Nanobody design against a zinc-finger domain protein

The target is a transcription factor zinc-finger domain-containing protein, or possibly one domain of it. The binding site spans a helical face, a short strand and the neighbouring loops. Nothing here is measured: the structures and all changes in binding come from computation.

Target sequence: MAELVEDYFADGWRERPLACPCGWEGDSRGMAMELHDAVTDYACPTCGNLLLIVSHPDLAQVRQAAAAGNAEAAGQLAIIEEALARFPPAD

Starting nanobody: QVQLVESGGGLVQTGDSLRLSCAASGRTYSVDALGWFRQAPGKERELVAAIFTNDGSTYYADFAKGRFTISRDNAKNMLYLRMSSLKPEDTAVYYCAALVLLYNNGTVRLIPYWGQGTQVTVSS

The predicted pose of the binder on its target:
């Protein structure tokens, strides 16, 4: 079974019911999460089969989602901009 | 991985105060900000407040200013949200969040960790 790939601000992925061939059922909130630089992997908590990959937003994507009225993105954008102003990245 | 567990939600009356707690544990990326978001039924998650780990400075959404206080106990790895003058409009699931900013090749990515949420219900 091919894993699902979602952008972070795509609608409904958190609540989407998922099923593993091993028999586990649930949604991403019950899954084993592994963080990488560009994505978060969500695996079956029973057998470790990879079921969902969610791409982390970059700043342009956060700005686009906030401009489109996404309240979570607006909040994230405020935090990102404050962090960049106060704590600019080291080279 | 970072694990976040919220507590302290419940049913309260308009005008009451309530303190939410979030226990943070885990080991991976350095966290840039800790915060609270909330989600009312049928709405998207919205920022309530955040605290930056570098200097302890805070950020509040407009609706939270003057009524809510975010604070952190680094020794206990605890994040708090003290809410006062609660209104029915504050009814929501409150999520603790840990936010990691990753800098790659001039690009900034946000990695949000979420807890499971705690329900706050404010009756009239």
């Amino acid at each position: 079974m091919a894993e699902l790939v979602e952008d972070y601000f795509a609608d409904g992925w958190r609540e989407r019911p998922l099923a593993c061939p091993c028999g586990w059922e649930g949604d991403s909130r019950g899954m084993a999460m592994e963080l990488h630089d560009a994505v978060t992997d969500y695996a079956c908590p029973t057998c470790g089969n990879l079921l969902l990959i969610v791409s982390h937003p970059d700043l342009a994507q956060v700005r686009q989602a906030a401009a489109a009225g996404n309240a979570e993105a607006a909040g994230q954008l405020a935090i990102i901009e404050e962090a960049l102003a106060r704590f600019p990245p080291a080279d | 991985q970072v694990q976040l567990v919220e507590s302290g939600g419940g049913l309260v009356q308009t005008g009451d105060s309530l303190r939410l707690s979030c226990a943070a544990s885990g080991r991976t990326y350095s966290v840039d900000a800790l915060g609270w978001f909330r989600q009312a039924p049928g709405k998207e998650r919205e920022l309530v407040a955040a605290i930056f780990t570098n200097d302890g400075s805070t950020y509040y959404a407009d609706f939270a200013k003057g009524r809510f206080t975010i604070s952190r106990d680094n020794a206990k790895n605890m994040l708090y949200l003290r809410m006062s003058s609660l209104k029915p409009e504050d009814t929501a699931v409150y999520y603790c969040a840990a936010l990691v900013l990753l800098y790659n090749n001039g690009t900034v990515r946000l990695i949000p960790y979420w807890g499971q949420g705690t329900q706050v219900t404010v009756s009239s």

Numbering is sequential along each chain and follows no antibody scheme. Replacements are always in the binder, and each design is compared with its parent, the best design so far.

1. What is your call on p.Tyr29Leu/p.Ser57Tyr: keep, cut or indifferent? Indifferent; predicted binding is about flat. In CDR1, Leu29 only grazes target Leu35, where tyrosine rested. In CDR2, Tyr57 trades serine's hydrogen bond to target Arg86 for one to Glu82, while lying against both.

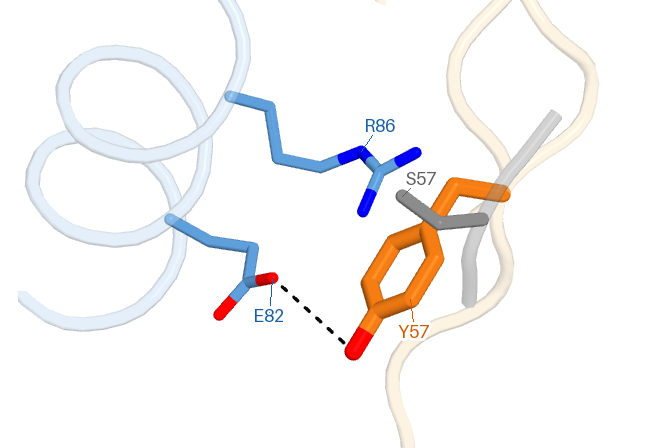
The p.Ser57Tyr replacement beside target Glu82 and Arg86, with the old side chain gray, the new one orange and target residues blue. In every panel, a dashed line is a polar contact in that particular model; the text follows the consensus of the predictions, so the two can differ.

2. Would p.Leu101Thr bind better or worse than the parent? Worse, by prediction. Leu101 in CDR3 brushes target Ile80 and Ala83, whereas the smaller, more polar threonine finds no lasting contact. Binder Val108 and Arg109 also lose hydrogen bonds to the target backbone, so leucine may help seat the loop.

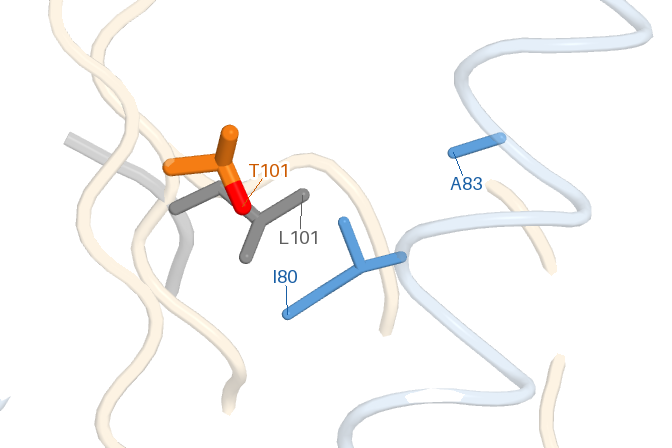
The p.Leu101Thr replacement with target Ile80 and Ala83.

3. Does p.Leu99Gly/p.Tyr113Phe improve recognition of the target? No; predicted recognition is essentially unaffected. Gly99 gives up target Ile79, and Phe113 keeps target Met33 but leaves Leu35. Neither lost CDR3 contact seems essential here.

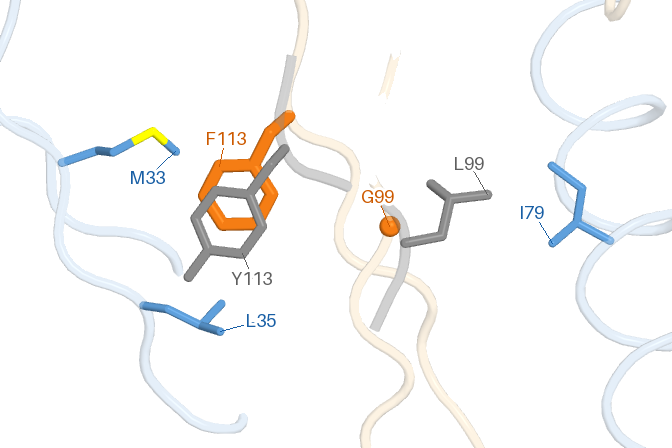
The p.Leu99Gly/p.Tyr113Phe replacements with target Met33, Leu35 and Ile79.

4. Is it true that p.Ser57Thr/p.Pro112Val outperforms the parent? No; modelled binding is on par. Thr57 touches target Arg86 without serine's hydrogen bond. In CDR3, Val112 loses proline's contact with target Tyr8 and only skims Leu35 and Gln76.

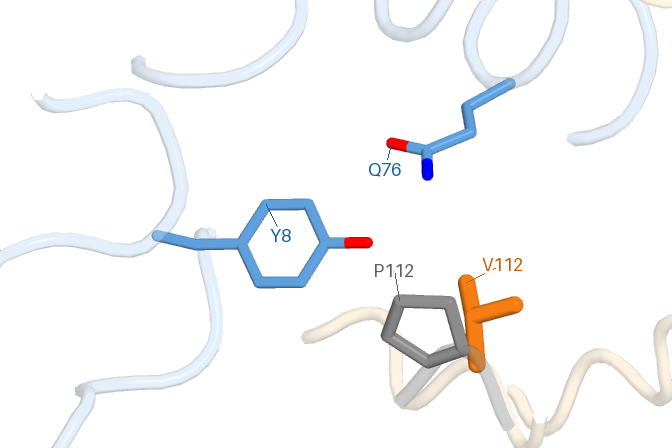
The p.Pro112Val replacement with target Tyr8 and Gln76.

5. What does p.Leu101Arg/p.Arg109Gly do to affinity? It lowers predicted affinity. Arg101 drifts from target Ile80 and Ala83 to graze Phe87. Gly109 loses arginine's contacts with target His56 and Asp58, including the hydrogen bond to the His56 backbone. Either a charge near a nonpolar surface or a floppier CDR3 could be responsible.

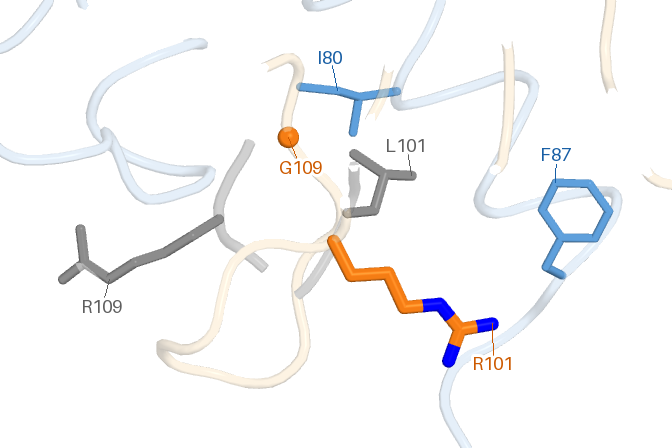
The p.Leu101Arg/p.Arg109Gly replacements with target Ile80 and Phe87, the old binder laid onto the new pose.

6. Keep, cut or indifferent for p.Ile111Leu/p.Pro112Thr? Keep; predicted binding improves, and this becomes the parent. Leu111 lies against target Leu35 and His56, as isoleucine did. Thr112 exchanges proline's contact with target Tyr8 for a hydrogen bond to Gln76, and binder Tyr29 gains one to the target's Asp37 backbone. These bonds may help, though neither replacement can be credited alone.

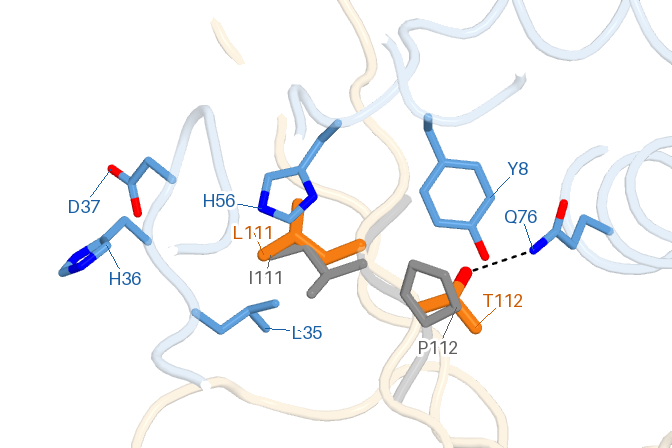
The p.Ile111Leu/p.Pro112Thr replacements with target Tyr8, Leu35, His56 and Gln76.

7. Would p.Tyr103Trp bind better or worse than the parent? Neither; it is predicted to bind about the same. The larger CDR3 ring meets the same target residues, Leu84 and Pro89, so the extra bulk apparently adds little.

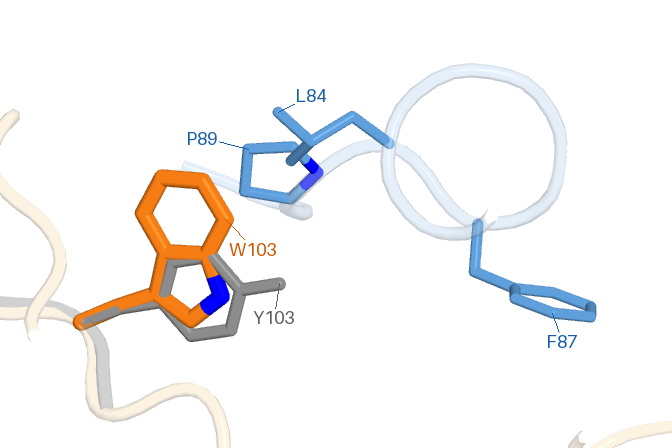
The p.Tyr103Trp replacement with target Leu84, Phe87 and Pro89.

8. Does p.Leu110Phe/p.Tyr113Lys improve recognition? No; predicted recognition is far worse. Leu110 in CDR3 nestles among target Val62, Gln76 and Ile80. Phenylalanine keeps Ile80 and the backbone hydrogen bond to target Pro57, but shifts toward Asp58, Leu59 and Leu84, perhaps for lack of room. Charged Lys113 leaves target Leu35 and scarcely reaches Met33.

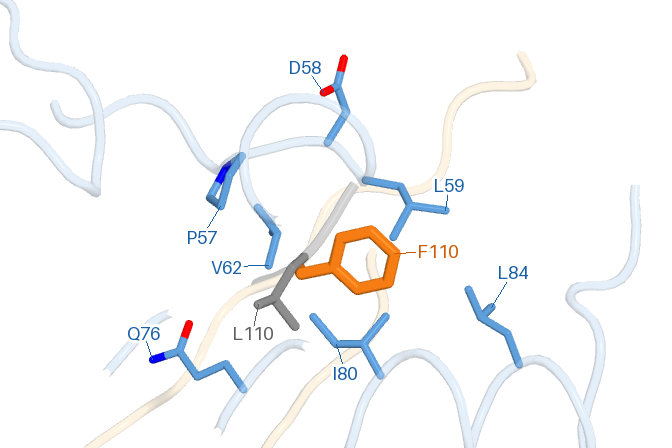
The p.Leu110Phe replacement with target Pro57, Val62, Gln76, Ile80 and Leu84.

9. Is it true that p.Ser57Asn/p.Leu110Phe outperforms the parent? No; it underperforms in the model. Asn57 touches target Arg86 without serine's hydrogen bond. Phe110 again abandons target Gln76, and binder Tyr29 loses its bonds to target Asp37. Since earlier changes at 57 were tolerated, phenylalanine is the likelier cause.

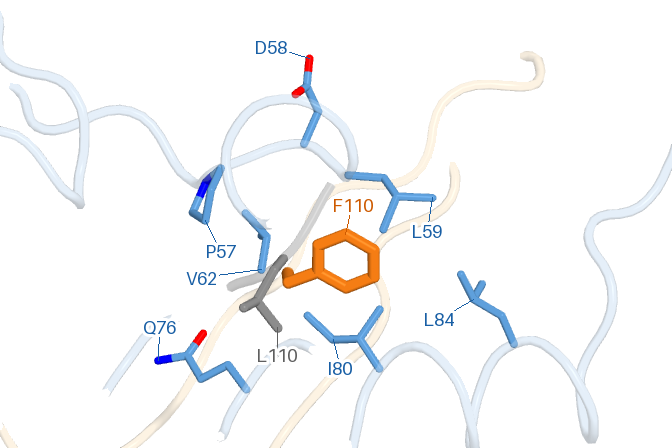
The p.Leu110Phe replacement with target Asp58, Leu59, Val62, Gln76 and Ile80.

10. What does p.Leu110Arg do to affinity? Predicted affinity falls. Arginine keeps the backbone bond to target Pro57, reaches Tyr8 and hydrogen-bonds to Gln76. However, it leaves target Val62, and binder Thr112 loses its own bond to Gln76. A long, charged side chain seems ill suited to this largely nonpolar spot.

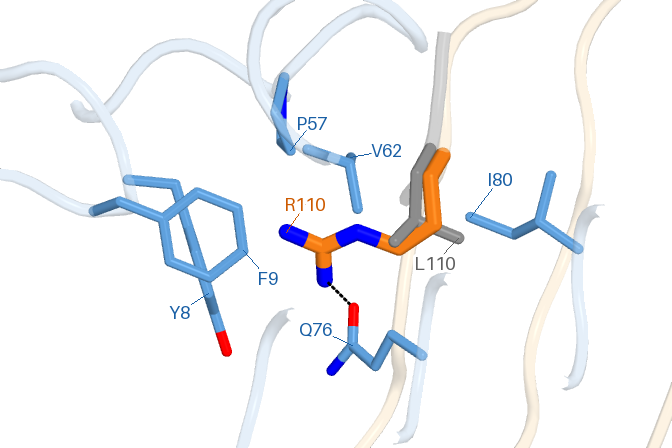
The p.Leu110Arg replacement with target Tyr8, Pro57, Val62, Gln76 and Ile80.

11. What is your call on p.Leu110Pro/p.Leu111Ile? Cut; modelled binding worsens. Proline has no backbone NH to donate, and the hydrogen bond to target Pro57 disappears, along with contacts to Val62 and Gln76. Ile111 moves from target Leu35 and His56 to Asp37. Isoleucine sat normally in the starting design, which suggests that proline distorts the loop.

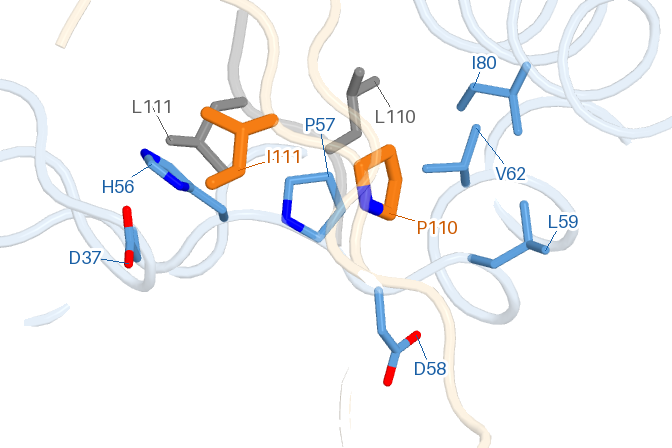
The p.Leu110Pro/p.Leu111Ile replacements with target Asp37, His56, Pro57 and Ile80.

12. Would p.Ala33Ile/p.Asp55Phe bind better or worse? About the same, by prediction. In CDR1, Ile33 rests on target Ile79 and Ala83, where alanine just brushed Ile79. In CDR2, Phe55 touches target Arg86 and Phe87 but forfeits aspartate's salt bridge to Arg86. Framework Phe37 of the binder also loses contacts, so gains and losses may cancel.

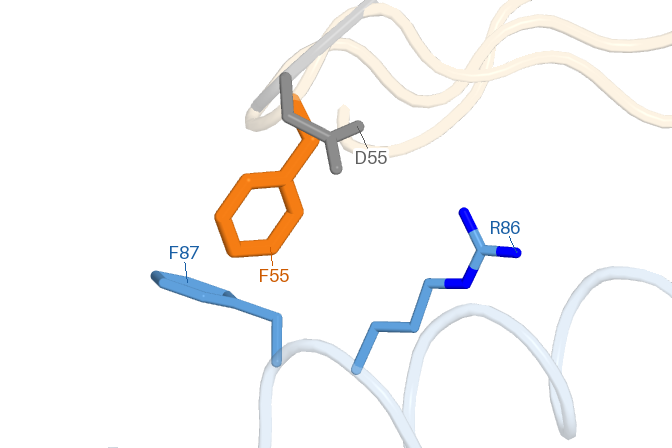
The p.Asp55Phe replacement with target Arg86 and Phe87.

13. Does p.Tyr113Val improve recognition? Yes, predicted recognition improves, making this the parent. Valine lets go of target Met33 but keeps Leu35, while binder Leu101 gains target Leu84 and binder Arg109 gains target Pro57. A compact nonpolar side chain may let CDR3 settle more comfortably.

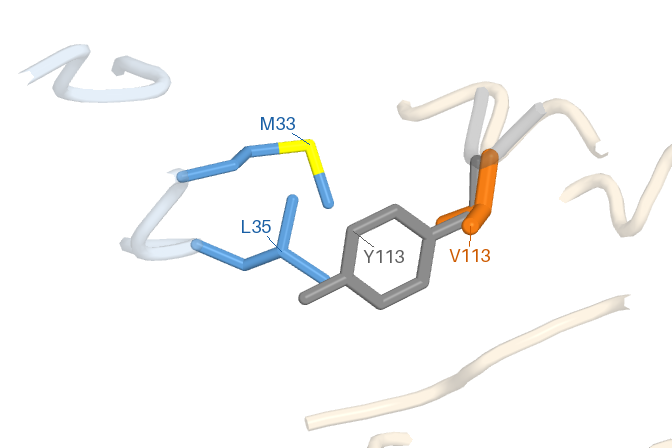
The p.Tyr113Val replacement with target Met33 and Leu35.

14. Is it true that p.Ser57His/p.Tyr59Phe outperforms the parent? No; predicted binding is comparable. His57 hydrogen-bonds to target Glu82 and leans on Arg86, which serine only grazes in this parent. Phe59 in CDR2 covers target Ala78 as tyrosine does, so the hydroxyl looks dispensable.

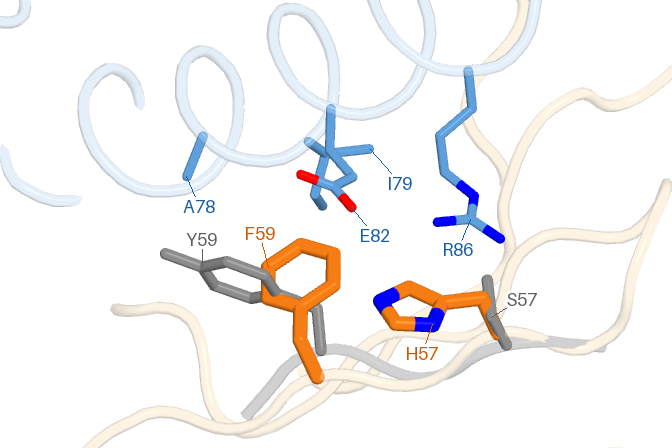
The p.Ser57His/p.Tyr59Phe replacements with target Ala78, Glu82 and Arg86.

15. What does p.Tyr103Asp/p.Asn104Ser do to affinity? It leaves predicted affinity roughly unchanged. Asp103 loses tyrosine's contact with target Pro89, while Ser104 skims target Asp37 and Ala38, where asparagine made no lasting contact. This stretch of CDR3 appears to contribute little.

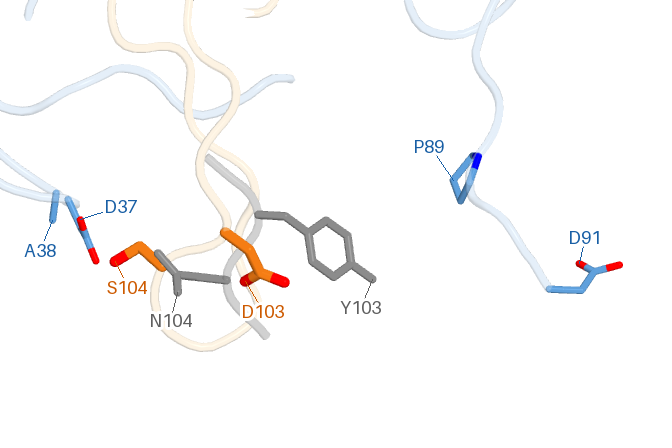
The p.Tyr103Asp/p.Asn104Ser replacements with target Asp37, Ala38 and Pro89.

16. Keep, cut or indifferent for p.Leu99His/p.Leu102Tyr? Cut; predicted binding weakens. His99 retains target Ile79 but loses Gln76, and Tyr102 touches target Asp37 as leucine did. Binder Tyr29 loses its hydrogen bonds to Asp37, possibly through crowding, but the two replacements cannot be judged separately.

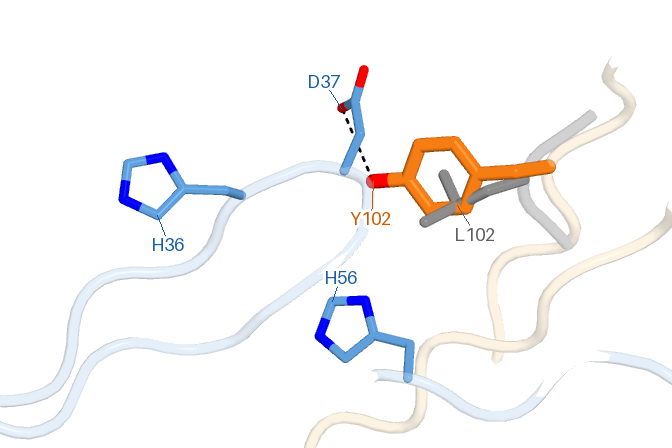
The p.Leu102Tyr replacement with target His36, Asp37 and His56.

17. Would p.Asp32Asn/p.Leu101Phe bind better or worse? Better, by prediction, and it becomes the parent. Phe101 lies on target Ile80 and Ala83, where leucine met Ile80 and Leu84. A broad nonpolar ring plausibly suits this helix face. Position 32 in CDR1 has no lasting contact either way, though removing its charge could matter near an acidic target.

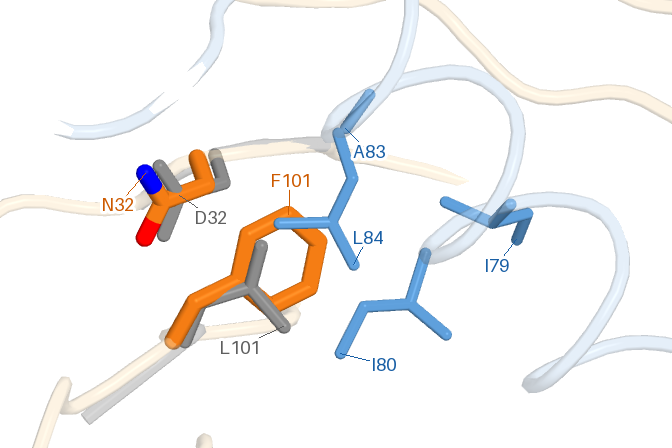
The p.Asp32Asn/p.Leu101Phe replacements with target Ile79, Ile80, Ala83 and Leu84.

18. Does p.Leu111His improve recognition? No, modelled recognition worsens. Histidine still meets target Leu35 and His56, but binder Tyr29 and Leu102 lose their hold on target Asp37. The polar ring may fit less well than leucine and unsettle its neighbours.

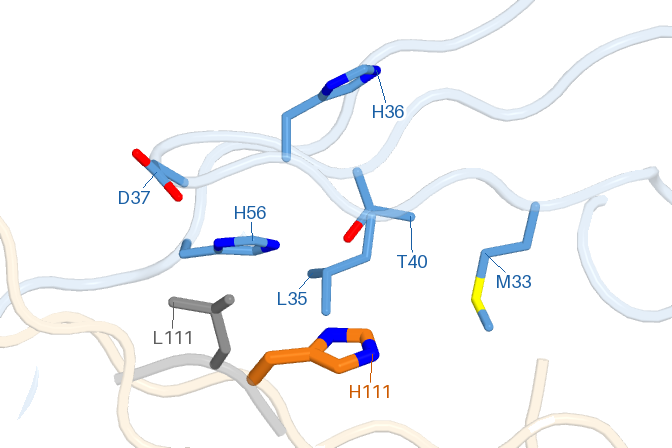
The p.Leu111His replacement with target Leu35, Asp37 and His56.

19. Is it true that p.Tyr59Trp/p.Leu111Glu outperforms the parent? No; predicted binding is far weaker. Trp59 preserves the contact with target Ala78. Glu111 keeps target His56 but leaves Leu35, and binder Tyr29 loses both target Leu35 and Asp37. A negative charge between nonpolar Leu35 and acidic Asp37 is the likelier cause, though it is not isolated.

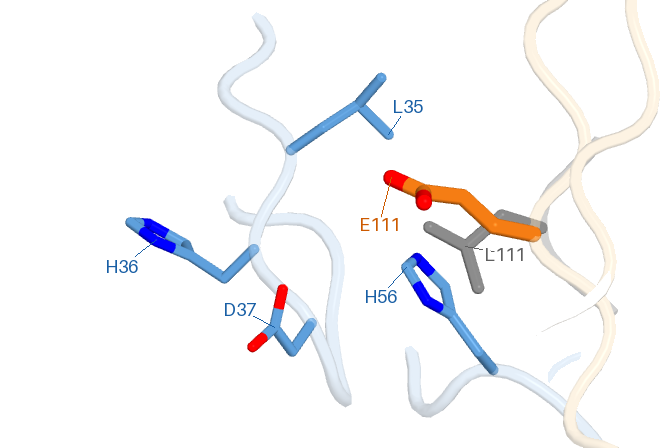
The p.Leu111Glu replacement with target Leu35, His36, Asp37 and His56.

The best design overall is design 17, which carries p.Asp32Asn/p.Leu101Phe/p.Ile111Leu/p.Pro112Thr/p.Tyr113Val. It is predicted to bind far better than the starting nanobody, with a confidently modelled interface.

Final sequence: QVQLVESGGGLVQTGDSLRLSCAASGRTYSVNALGWFRQAPGKERELVAAIFTNDGSTYYADFAKGRFTISRDNAKNMLYLRMSSLKPEDTAVYYCAALVFLYNNGTVRLLTVWGQGTQVTVSS

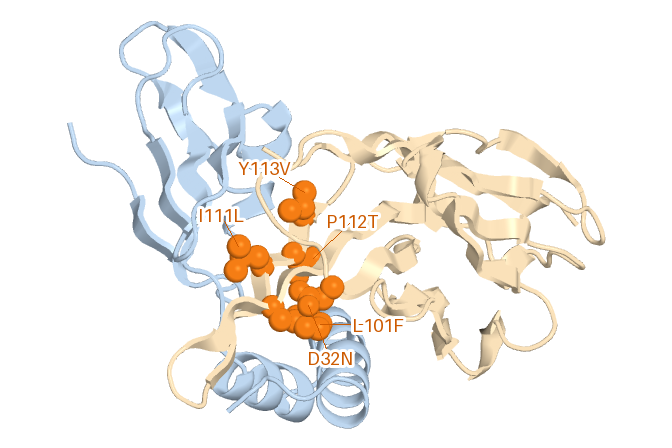
The whole final complex, with the target pale blue, the binder pale orange and side chains that differ from the start as orange spheres.

What does this target want from a binder? The predictions favor a largely nonpolar CDR3 held by backbone hydrogen bonds from binder 108 and 110 to target Leu59 and Pro57. They favor leucine at 110, beside target Gln76, and at 111, against target Leu35 and His56. Position 113 does best with a small nonpolar side chain, and 101 with a large one over target Ile80 and Ala83. The best model also has binder Thr112 bonding to target Gln76, binder Tyr29 bonding to target Asp37, and binder Phe37, Leu47 and Phe52 covering target Ile79, although those last three are never varied.

Binder positions 57 and 103 look permissive. The predictions argue against arginine, phenylalanine or proline at 110, polar or charged side chains at 101 and 111, and probably lysine at 113, bearing in mind that several of these are seen only alongside another replacement.